Nanobody design against ribosomal protein eL22

A tryptophan, the only one in its chain, sits in a loop of the large ribosomal subunit protein eL22 from Bilateria. Nearby loops, helices and a strand complete the site considered here. All structures and binding outcomes come from a prediction model, and none has been tested in an assay.

Target: MAPMKKPVAKGGKKKKQVLKFTLDCTHPVEDGIMDAANFEQFLQERIKVNGKAGNLGGGVVTIERSKSKITVTSEVPFSKRYLKYLTKKYLKKNNLRDWLRVVANSKESYELRYFQINQDEEEEEDED

Starting nanobody: DVQLVESGGGLVQAGGSLGLSCAASGTTFRFAKVGWYRQAPGKQREMVATSITESNTSYADSAKGRFTISRDNAKNTVYLQMNSLKPEDTAVYYCNYKRRASDYSAVSYWGQGTQVTVSS

Here is the predicted structure of the unmutated complex.
Amino acid sequence: MAPMKKPVAKGGKKKKQVLKFTLDCTHPVEDGIMDAANFEQFLQERIKVNGKAGNLGGGVVTIERSKSKITVTSEVPFSKRYLKYLTKKYLKKNNLRDWLRVVANSKESYELRYFQINQDEEEEEDED
Amino acid sequence: DVQLVESGGGLVQAGGSLGLSCAASGTTFRFAKVGWYRQAPGKQREMVATSITESNTSYADSAKGRFTISRDNAKNTVYLQMNSLKPEDTAVYYCNYKRRASDYSAVSYWGQGTQVTVSS
């Protein structure tokens, strides 16, 4: 089987341009701050392909969730910054923008991290 | 050290109302997600209502329309107003406080619970 090395993938140019981005929500989901399934549904409804949202381009974009990690796979051009933008919109819609920030932890992934509160603000009621 | 003290539980007839409160010390509610949970005998603890900010609240289906969570950040107190109570609301009600602890974690604290008993 396999011998050789002929890369016959050249007959299908689309196969080699699959983009895959991961968004790791493990910490806020495990801590009970965020709902991973709700966020996945938000992405399914809001990702636009050719100007249309709600159908993921008929399947050229797919979204998979493994527990609290969401992976977006695209056979068409899809930017990592677009995923960050949509994630920030989700956080704002759910009033989580002052709890969570979207951090790039590799070229192909984001992670949700908490904004730290310094101990003075936590121990003092309101300095502002 | 964080301490949560619930109060306001008691015995009430079906159709009645009770207001619960939970006062926190050793911390501030301003930056916290707070909530009420309950546990009936033989059942697992379940969420009743949560508040991440004064305007961002969430309710279990069994509580919607009957229960209202509110918070007073100046007093470090969270409230649960329970109206139209039913016998199935009988449970120990627990206050929960969650705060950020690091870039990667939040921590939870629980009160001792207050008993609510609804008789028919």
């Amino acid at each position: 089987m396999a011998p050789m090395k002929k890369p016959v993938a050249k007959g299908g140019k689309k196969k080699k341009q699959v983009l895959k981005f991961t968004l790791d929500c493990t910490h806020p989901v495990e801590d009970g701050i965020m709902d991973a399934a709700n966020f996945e549904q938000f992405l399914q409804e809001r990702i636009k392909v050719n100007g249309k949202a709600g159908n993921l381009g008929g399947g050229v974009v797919t979204i998979e969730r493994s527990k609290s990690k969401i992976t977006v796979t695209s056979e068409v051009p899809f930017s990592k910054r677009y995923l960050k933008y949509l994630t920030k919109k989700y956080l704002k819609k759910n009033n989580l923008r002052d709890w969570l920030r979207v951090v790039a932890n590799s070229k192909e992934s984001y992670e949700l991290r908490y904004f730290q509160i310094n101990q003075d603000e936590e121990e003092e009621e309101d300095e502002d | 050290d964080v301490q949560l003290v619930e109060s306001g539980g008691g015995l009430v007839q079906a159709g009645g109302s009770l207001g619960l409160s939970c006062a926190a010390s050793g911390t501030t509610f301003r930056f916290a997600k707070v909530g009420w949970y309950r546990q009936a005998p033989g059942k697992q603890r379940e969420m009743v209502a949560t508040s991440i900010t004064e305007s961002n609240t969430s309710y279990a289906d069994s509580a919607k329309g009957r229960f209202t969570i509110s918070r007073d950040n100046a007093k470090n107190t969270v409230y649960l107003q329970m109206n139209s109570l039913k016998p199935e609301d009988t449970a120990v009600y627990y206050c929960n406080y969650k705060r950020r602890a690091s870039d990667y974690s939040a921590v939870s604290y629980w009160g001792q619970g207050t008993q609510v008993t609804v008789s028919s």

Numbering is sequential along each chain, with no antibody scheme. Each round makes substitutions in the running best binder and is compared with it.

Round 1 makes F31R in CDR1 and D103T in CDR3. Binder Phe31 touches target Glu121, while binder Asp103 forms a salt bridge with target Arg101 and hydrogen bonds with Gln116 and the Tyr114 backbone. The pair is predicted to boost binding greatly and is carried forward. Arg31 grazes target Asp98 and Trp99, and Thr103 rests on target Arg113, keeping the backbone bond. Trading negative charge for positive may suit this acidic neighborhood, though neither substitution is tested alone.

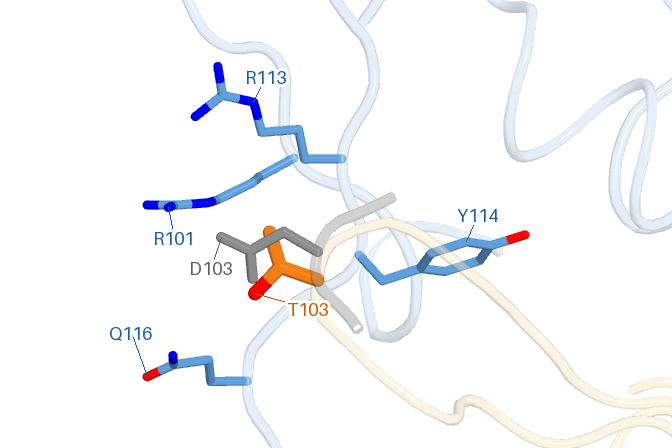
D103T near target Arg101, Arg113, Tyr114 and Gln116, with the old side chain gray, the new one orange and target residues blue. The close-ups each come from a single predicted structure, whose polar contacts are dashed; a bond that most other predictions lack is treated as absent in the text.

Round 2 tries R31A and, in CDR3, R99F. Both arginines brush target Trp99, and Arg31 also brushes Asp98. This is expected to hurt badly. The replacements still only skim Trp99, and binder Lys33 loses its bond to the target's Gly32 backbone. Removing positive charge near Asp98 and the target's acidic tail may be the cost.

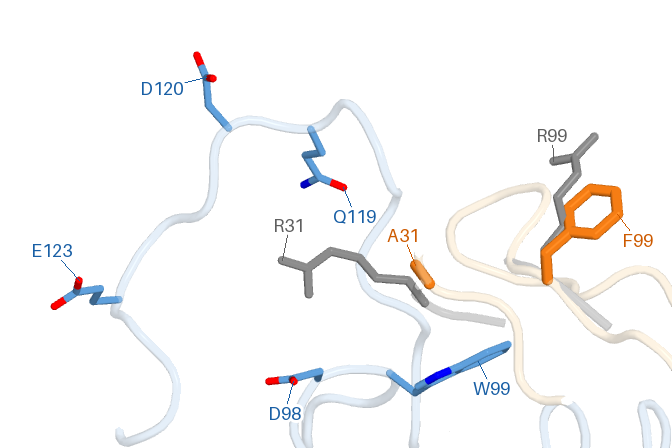
R31A and R99F near target Asp98 and Trp99.

Round 3 combines Y97F and S105D in CDR3. Tyr97 has no steady target contact, and Ser105 lightly touches target Asp31 and Tyr114. Predicted binding diminishes sharply, and the model cannot place the binder reliably. The new aspartate may repel Asp31.

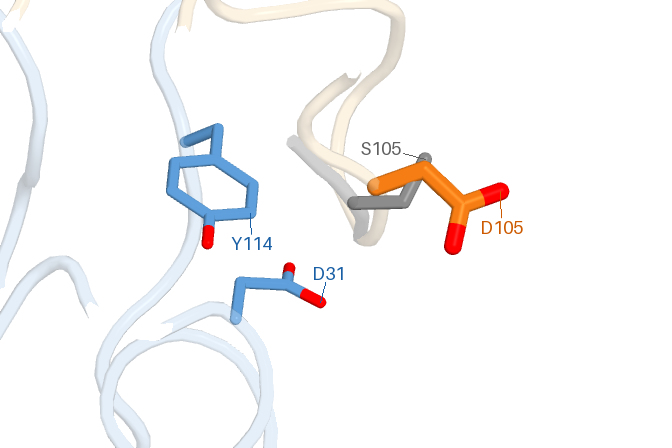
S105D near target Asp31 and Tyr114.

Round 4 brings A32V in CDR1 and R100P in CDR3. Ala32 grazes target Trp99, while Arg100 lies against Trp99 and Tyr114 and bonds to the Asp98 backbone. The changes are expected to help, and both stay. Val32 remains marginal, Pro100 keeps the aromatic contacts without the bond, and binder Arg31 settles against Trp99. Proline may stiffen the loop while offering the rings a nonpolar surface.

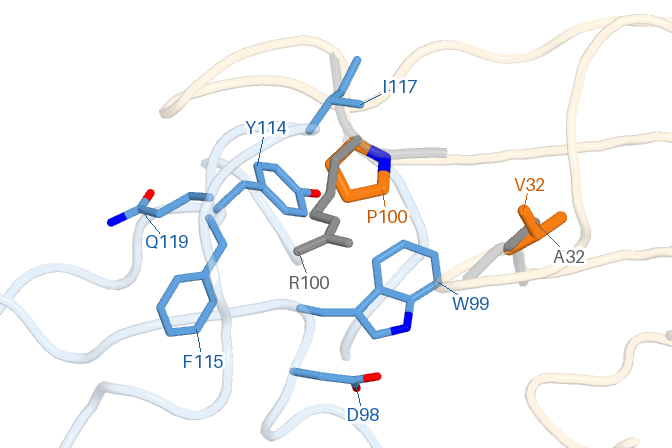
R100P and A32V near target Asp98, Trp99 and Tyr114.

Round 5 introduces R30V in CDR1, S58M in CDR2, and K98Y and A101L in CDR3. Arg30 and Ser58 have no steady target contact. Lys98 touches target Ile33 and bonds to the Asp31 backbone, and Ala101 skims target Ile117. The set is predicted to boost binding and becomes the running best. In a shifted pose, Met58 lies along target Gly32 through Asp35, Tyr98 hydrogen bonds to Asp31, and Leu101 nestles against Ile117, bonding backbone to backbone. Val30 makes no steady contact. Added nonpolar coverage is a plausible reason for the gain.

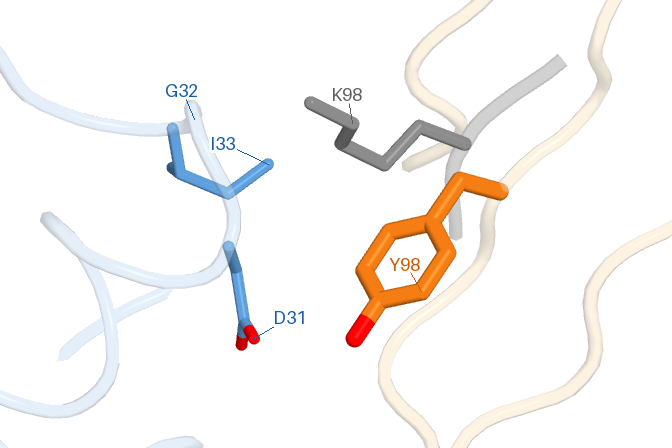
K98Y near target Asp31, Gly32 and Ile33.

Round 6 pairs R31F with I52L in CDR2. Arg31 now bonds to the target backbone at Asp98 and Phe115 and touches Trp99 and Ile117. Ile52 contacts target Ile33 and Trp99. A large loss of binding is predicted, with no dependable pose. Phenylalanine lacks arginine's hydrogen bond donors, and leucine's different branching may also fit poorly.

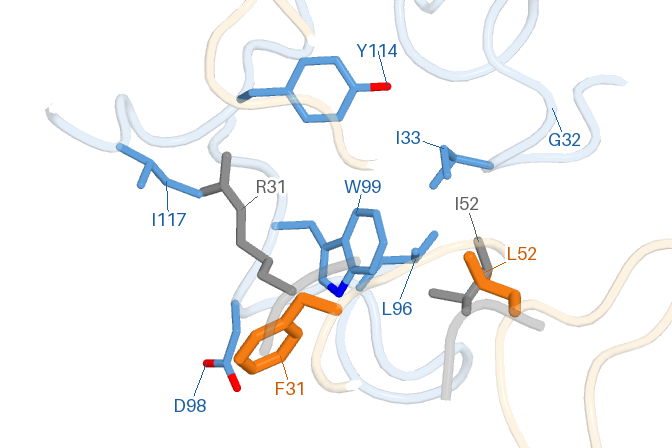
R31F and I52L near target Ile33, Asp98, Trp99 and Ile117.

Round 7 makes T27P, R31G, T103V and Y104F. Thr27 has no steady contact, and Arg31 holds the target's Asp98 and Phe115 backbone. Thr103 touches target His27 and Arg113 and bonds to the Tyr114 backbone, and Tyr104 leans on His27. These are expected to hurt severely, and the placement becomes uncertain. Losing the Arg31 side chain or the Thr103 hydroxyl could be responsible.

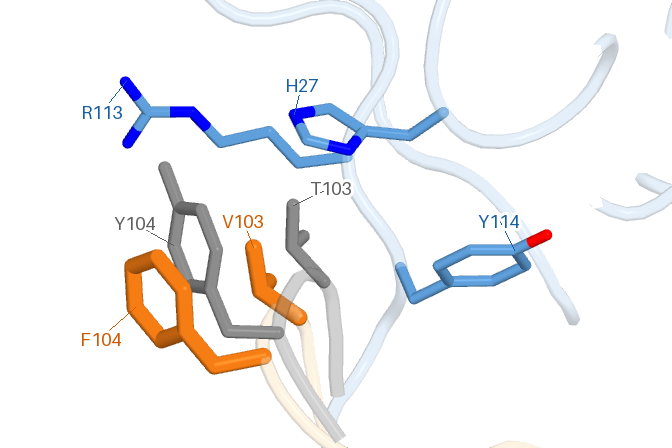
T103V and Y104F, laid onto the earlier pose, near target His27, Arg113 and Tyr114.

Round 8 tries S55A, Y98H, R99P and L101T. Ser55 bonds to target Asn95 and Tyr98 to target Asp31, while Arg99 and Leu101 both contact target Ile117. The variant is predicted to diminish binding greatly and has no trustworthy pose. Shorter CDR3 side chains may fall short of their partners, and another proline may distort the loop.

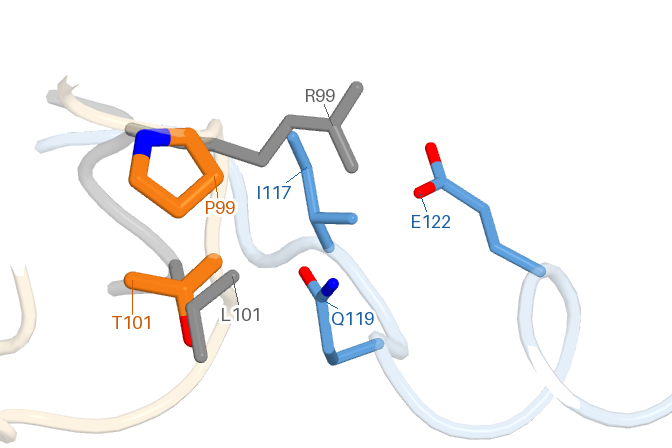
L101T and R99P, laid onto the earlier pose, near target Ile117.

Round 9 combines R31Q, K33R, I52Q and S102Y. Arg31 bonds to the target backbone at Asp98 and Phe115, and Lys33 at Asp31. Ile52 touches target Ile33 and Trp99, and Ser102 grazes target Tyr114 and Gln116. The expected harm is large, and no convincing complex emerges. Glutamine removes the charge at 31 and puts a polar group against nonpolar partners at 52, and either could matter.

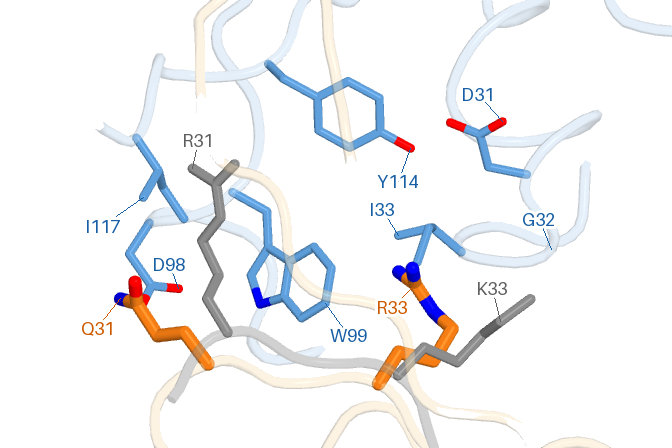
R31Q and K33R, laid onto the earlier pose, near target Asp31, Ile33, Asp98 and Trp99.

Round 10 makes T53V in CDR2 and R99N. Thr53 touches and hydrogen bonds to target Asn95, and Arg99 lies against target Ile117. Binding is predicted to diminish steeply, with the pose unresolved. Valine keeps threonine's shape but lacks its hydroxyl, while asparagine gives up arginine's reach and charge. The effects cannot be separated.

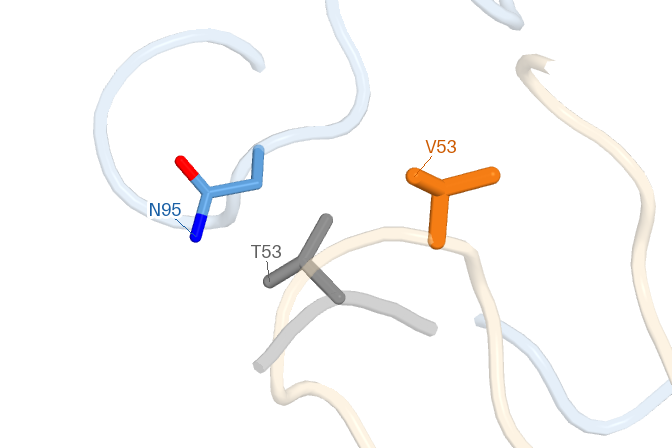
T53V near target Asn95.

Round 11 introduces S55T, N56V, Y98D and T103A. The original residues bond, respectively, to the target's Asn95, Asn94 backbone, Asp31 and Tyr114 backbone. Together the changes are expected to hurt greatly, leaving the binder's position in doubt. Valine and alanine remove polar groups, and the new aspartate would probably face a like charge in target Asp31.

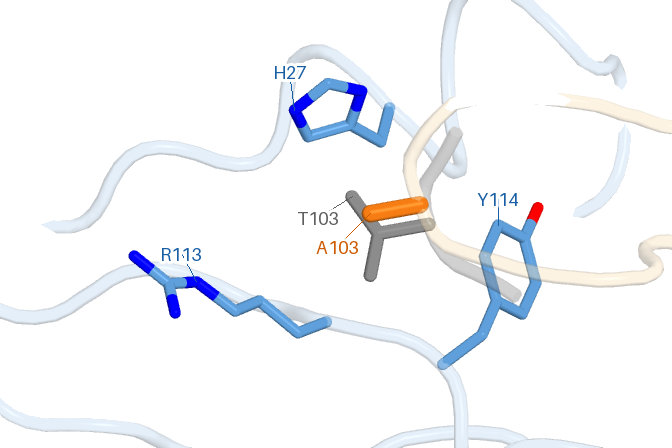
T103A, laid onto the earlier pose, near target His27, Arg113 and Tyr114.

Round 12 tries R31Y and S102Y. Arg31 bonds to the target's Asp98 and Phe115 backbone, while Ser102 only brushes target Tyr114 and Gln116. The pair is predicted to diminish binding markedly. Tyr31 rests on Asp98 and Trp99 without those bonds, and Tyr102 bonds to target Gln116 and Gln119. Binder Leu101 loses its backbone bond to Ile117, and Thr53 its bond to Asn95. The new contacts apparently do not repay these losses.

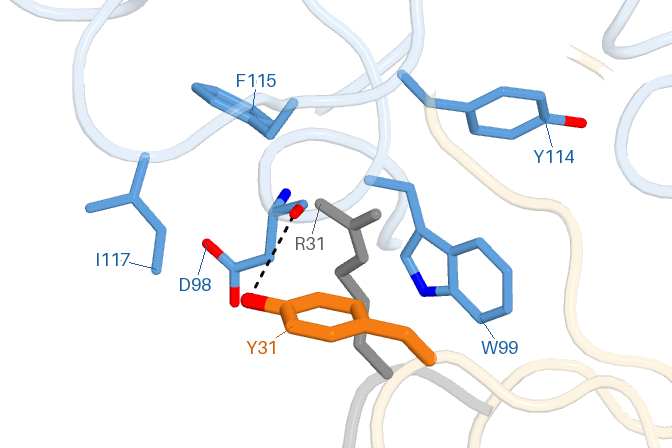
R31Y near target Asp98, Trp99 and Phe115.

Round 13 restores two starting residues with M58S and Y98K. Met58 covers target Gly32 through Asp35, and Tyr98 bonds to Asp31. The reversal is expected to hurt a great deal. The pose shifts, Ser58 has no steady contact, and Lys98 returns to Ile33 and the Asp31 backbone. Binder Ile52 leaves target Ile33 and Trp99. This suggests that Met58, Tyr98 or both help seat the binder.

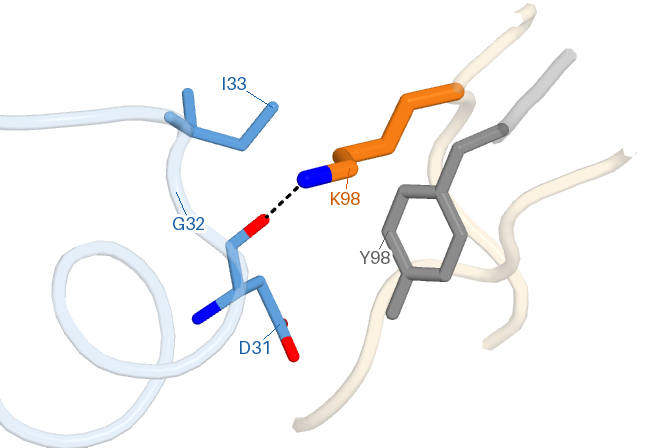
Y98K near target Asp31, Gly32 and Ile33.

Round 14 pairs S55I with L101N. Ser55 bonds to target Asn95, and Leu101 meets target Ile117 through both packing and a backbone bond. Predicted binding diminishes. In a shifted pose, Ile55 touches Asn95 without bonding, Asn101 merely skims target Tyr114 and Gln116, and binder Arg31 and Thr103 lose their bonds to Phe115 and Tyr114. Losing the hold on Ile117 may unsettle this whole stretch.

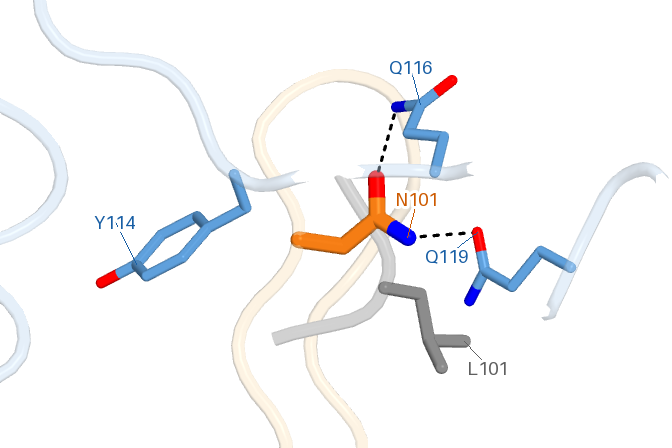
L101N, with the old binder laid onto the new pose, near target Tyr114 and Gln116.

Round 15 makes Y98L and L101M, replacing the residues that bond to target Asp31 and Ile117. A large drop in binding is expected. Leu98 touches Asp31 and Ile33 without a hydrogen bond, and Met101 finds no steady contact. Nonpolar character alone seems insufficient, and tyrosine's hydroxyl or leucine's branched shape may be needed.

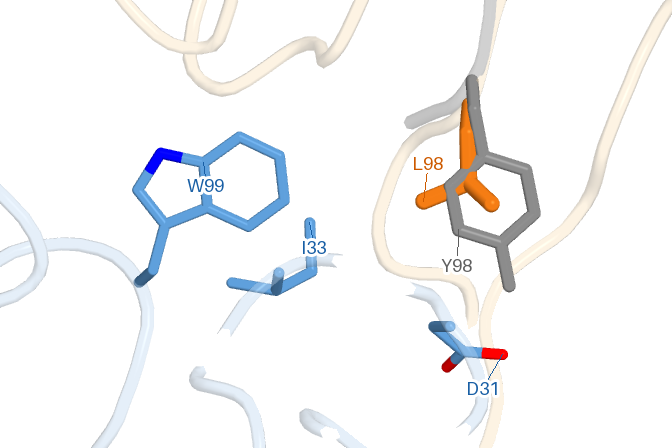
Y98L near target Asp31, Ile33 and Trp99.

Round 16 tries S55Y and L101Y, where Ser55 bonds to target Asn95 and Leu101 sits against target Ile117. The tyrosines are predicted to diminish binding heavily, and the model settles on no reliable arrangement. The rings may be too bulky, though no contacts are available to show it.

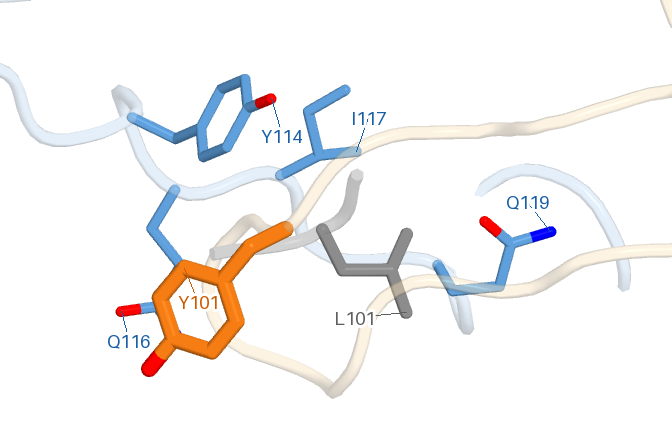
L101Y, laid onto the earlier pose, near target Tyr114, Gln116 and Ile117.

Round 17 combines T53S and S55K, at positions that both hydrogen bond to target Asn95. Predicted binding is essentially unchanged, and the running best stands. Ser53 keeps its bond, Lys55 only grazes Asn95, and binder Arg31 loses its bond to Asp98. A hydroxyl at 53 may be enough here, making the bond from 55 dispensable.

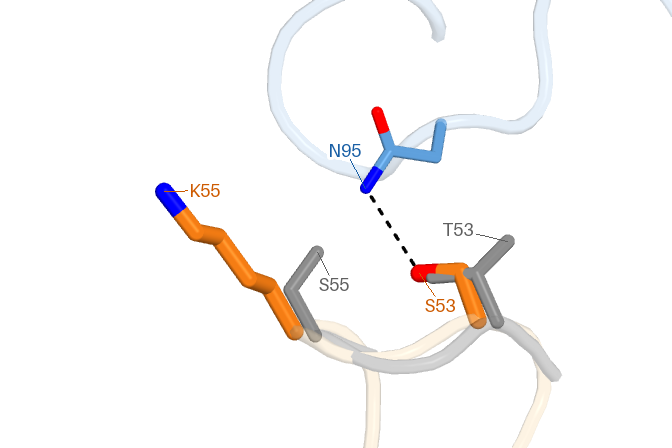
T53S and S55K near target Asn95.

The overall best is the round 5 design, carrying R30V, F31R, A32V, S58M, K98Y, R100P, A101L and D103T. Its modelled interface is confident, and it is predicted to bind far better than the start.

Final nanobody: DVQLVESGGGLVQAGGSLGLSCAASGTTFVRVKVGWYRQAPGKQREMVATSITESNTMYADSAKGRFTISRDNAKNTVYLQMNSLKPEDTAVYYCNYYRPLSTYSAVSYWGQGTQVTVSS

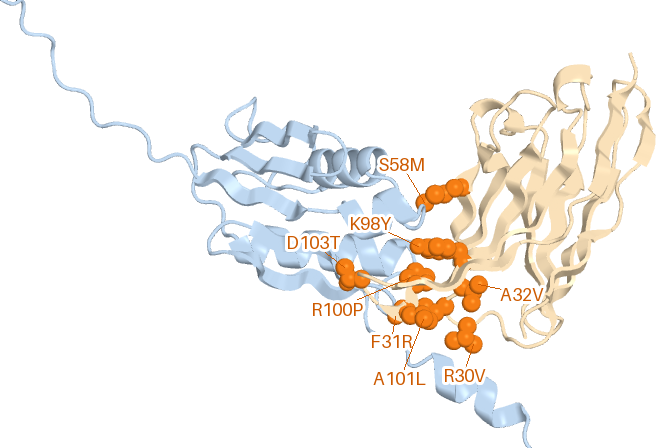
The final complex, with the target pale blue, the binder pale orange and side chains that differ from the start as orange spheres.

Because substitutions always come in groups, each positional preference is an inference. In CDR1, the predictions favor arginine at 31, lying against target Trp99 and bonding to the nearby backbone, with Lys33 reaching the target's Asp31 backbone. In CDR2, they favor isoleucine at 52 against target Ile33 and Trp99, a small hydroxyl side chain at 53 for Asn95, asparagine at 56 for the Asn94 backbone, and methionine at 58 along Gly32 through Asp35. Position 55 tolerates lysine, at least alongside Ser53.

In CDR3, the predictions favor tyrosine at 98 for target Asp31, proline at 100 against Trp99 and Tyr114, and arginine at 99 and leucine at 101 around Ile117. Threonine at 103 and tyrosine at 104 cover the target's His27 and Arg113 region. The predictions weigh against giving up the binder's Arg31 or Arg99, placing acidic side chains near target Asp31, and replacing Tyr98 or Leu101, even with chemically similar residues.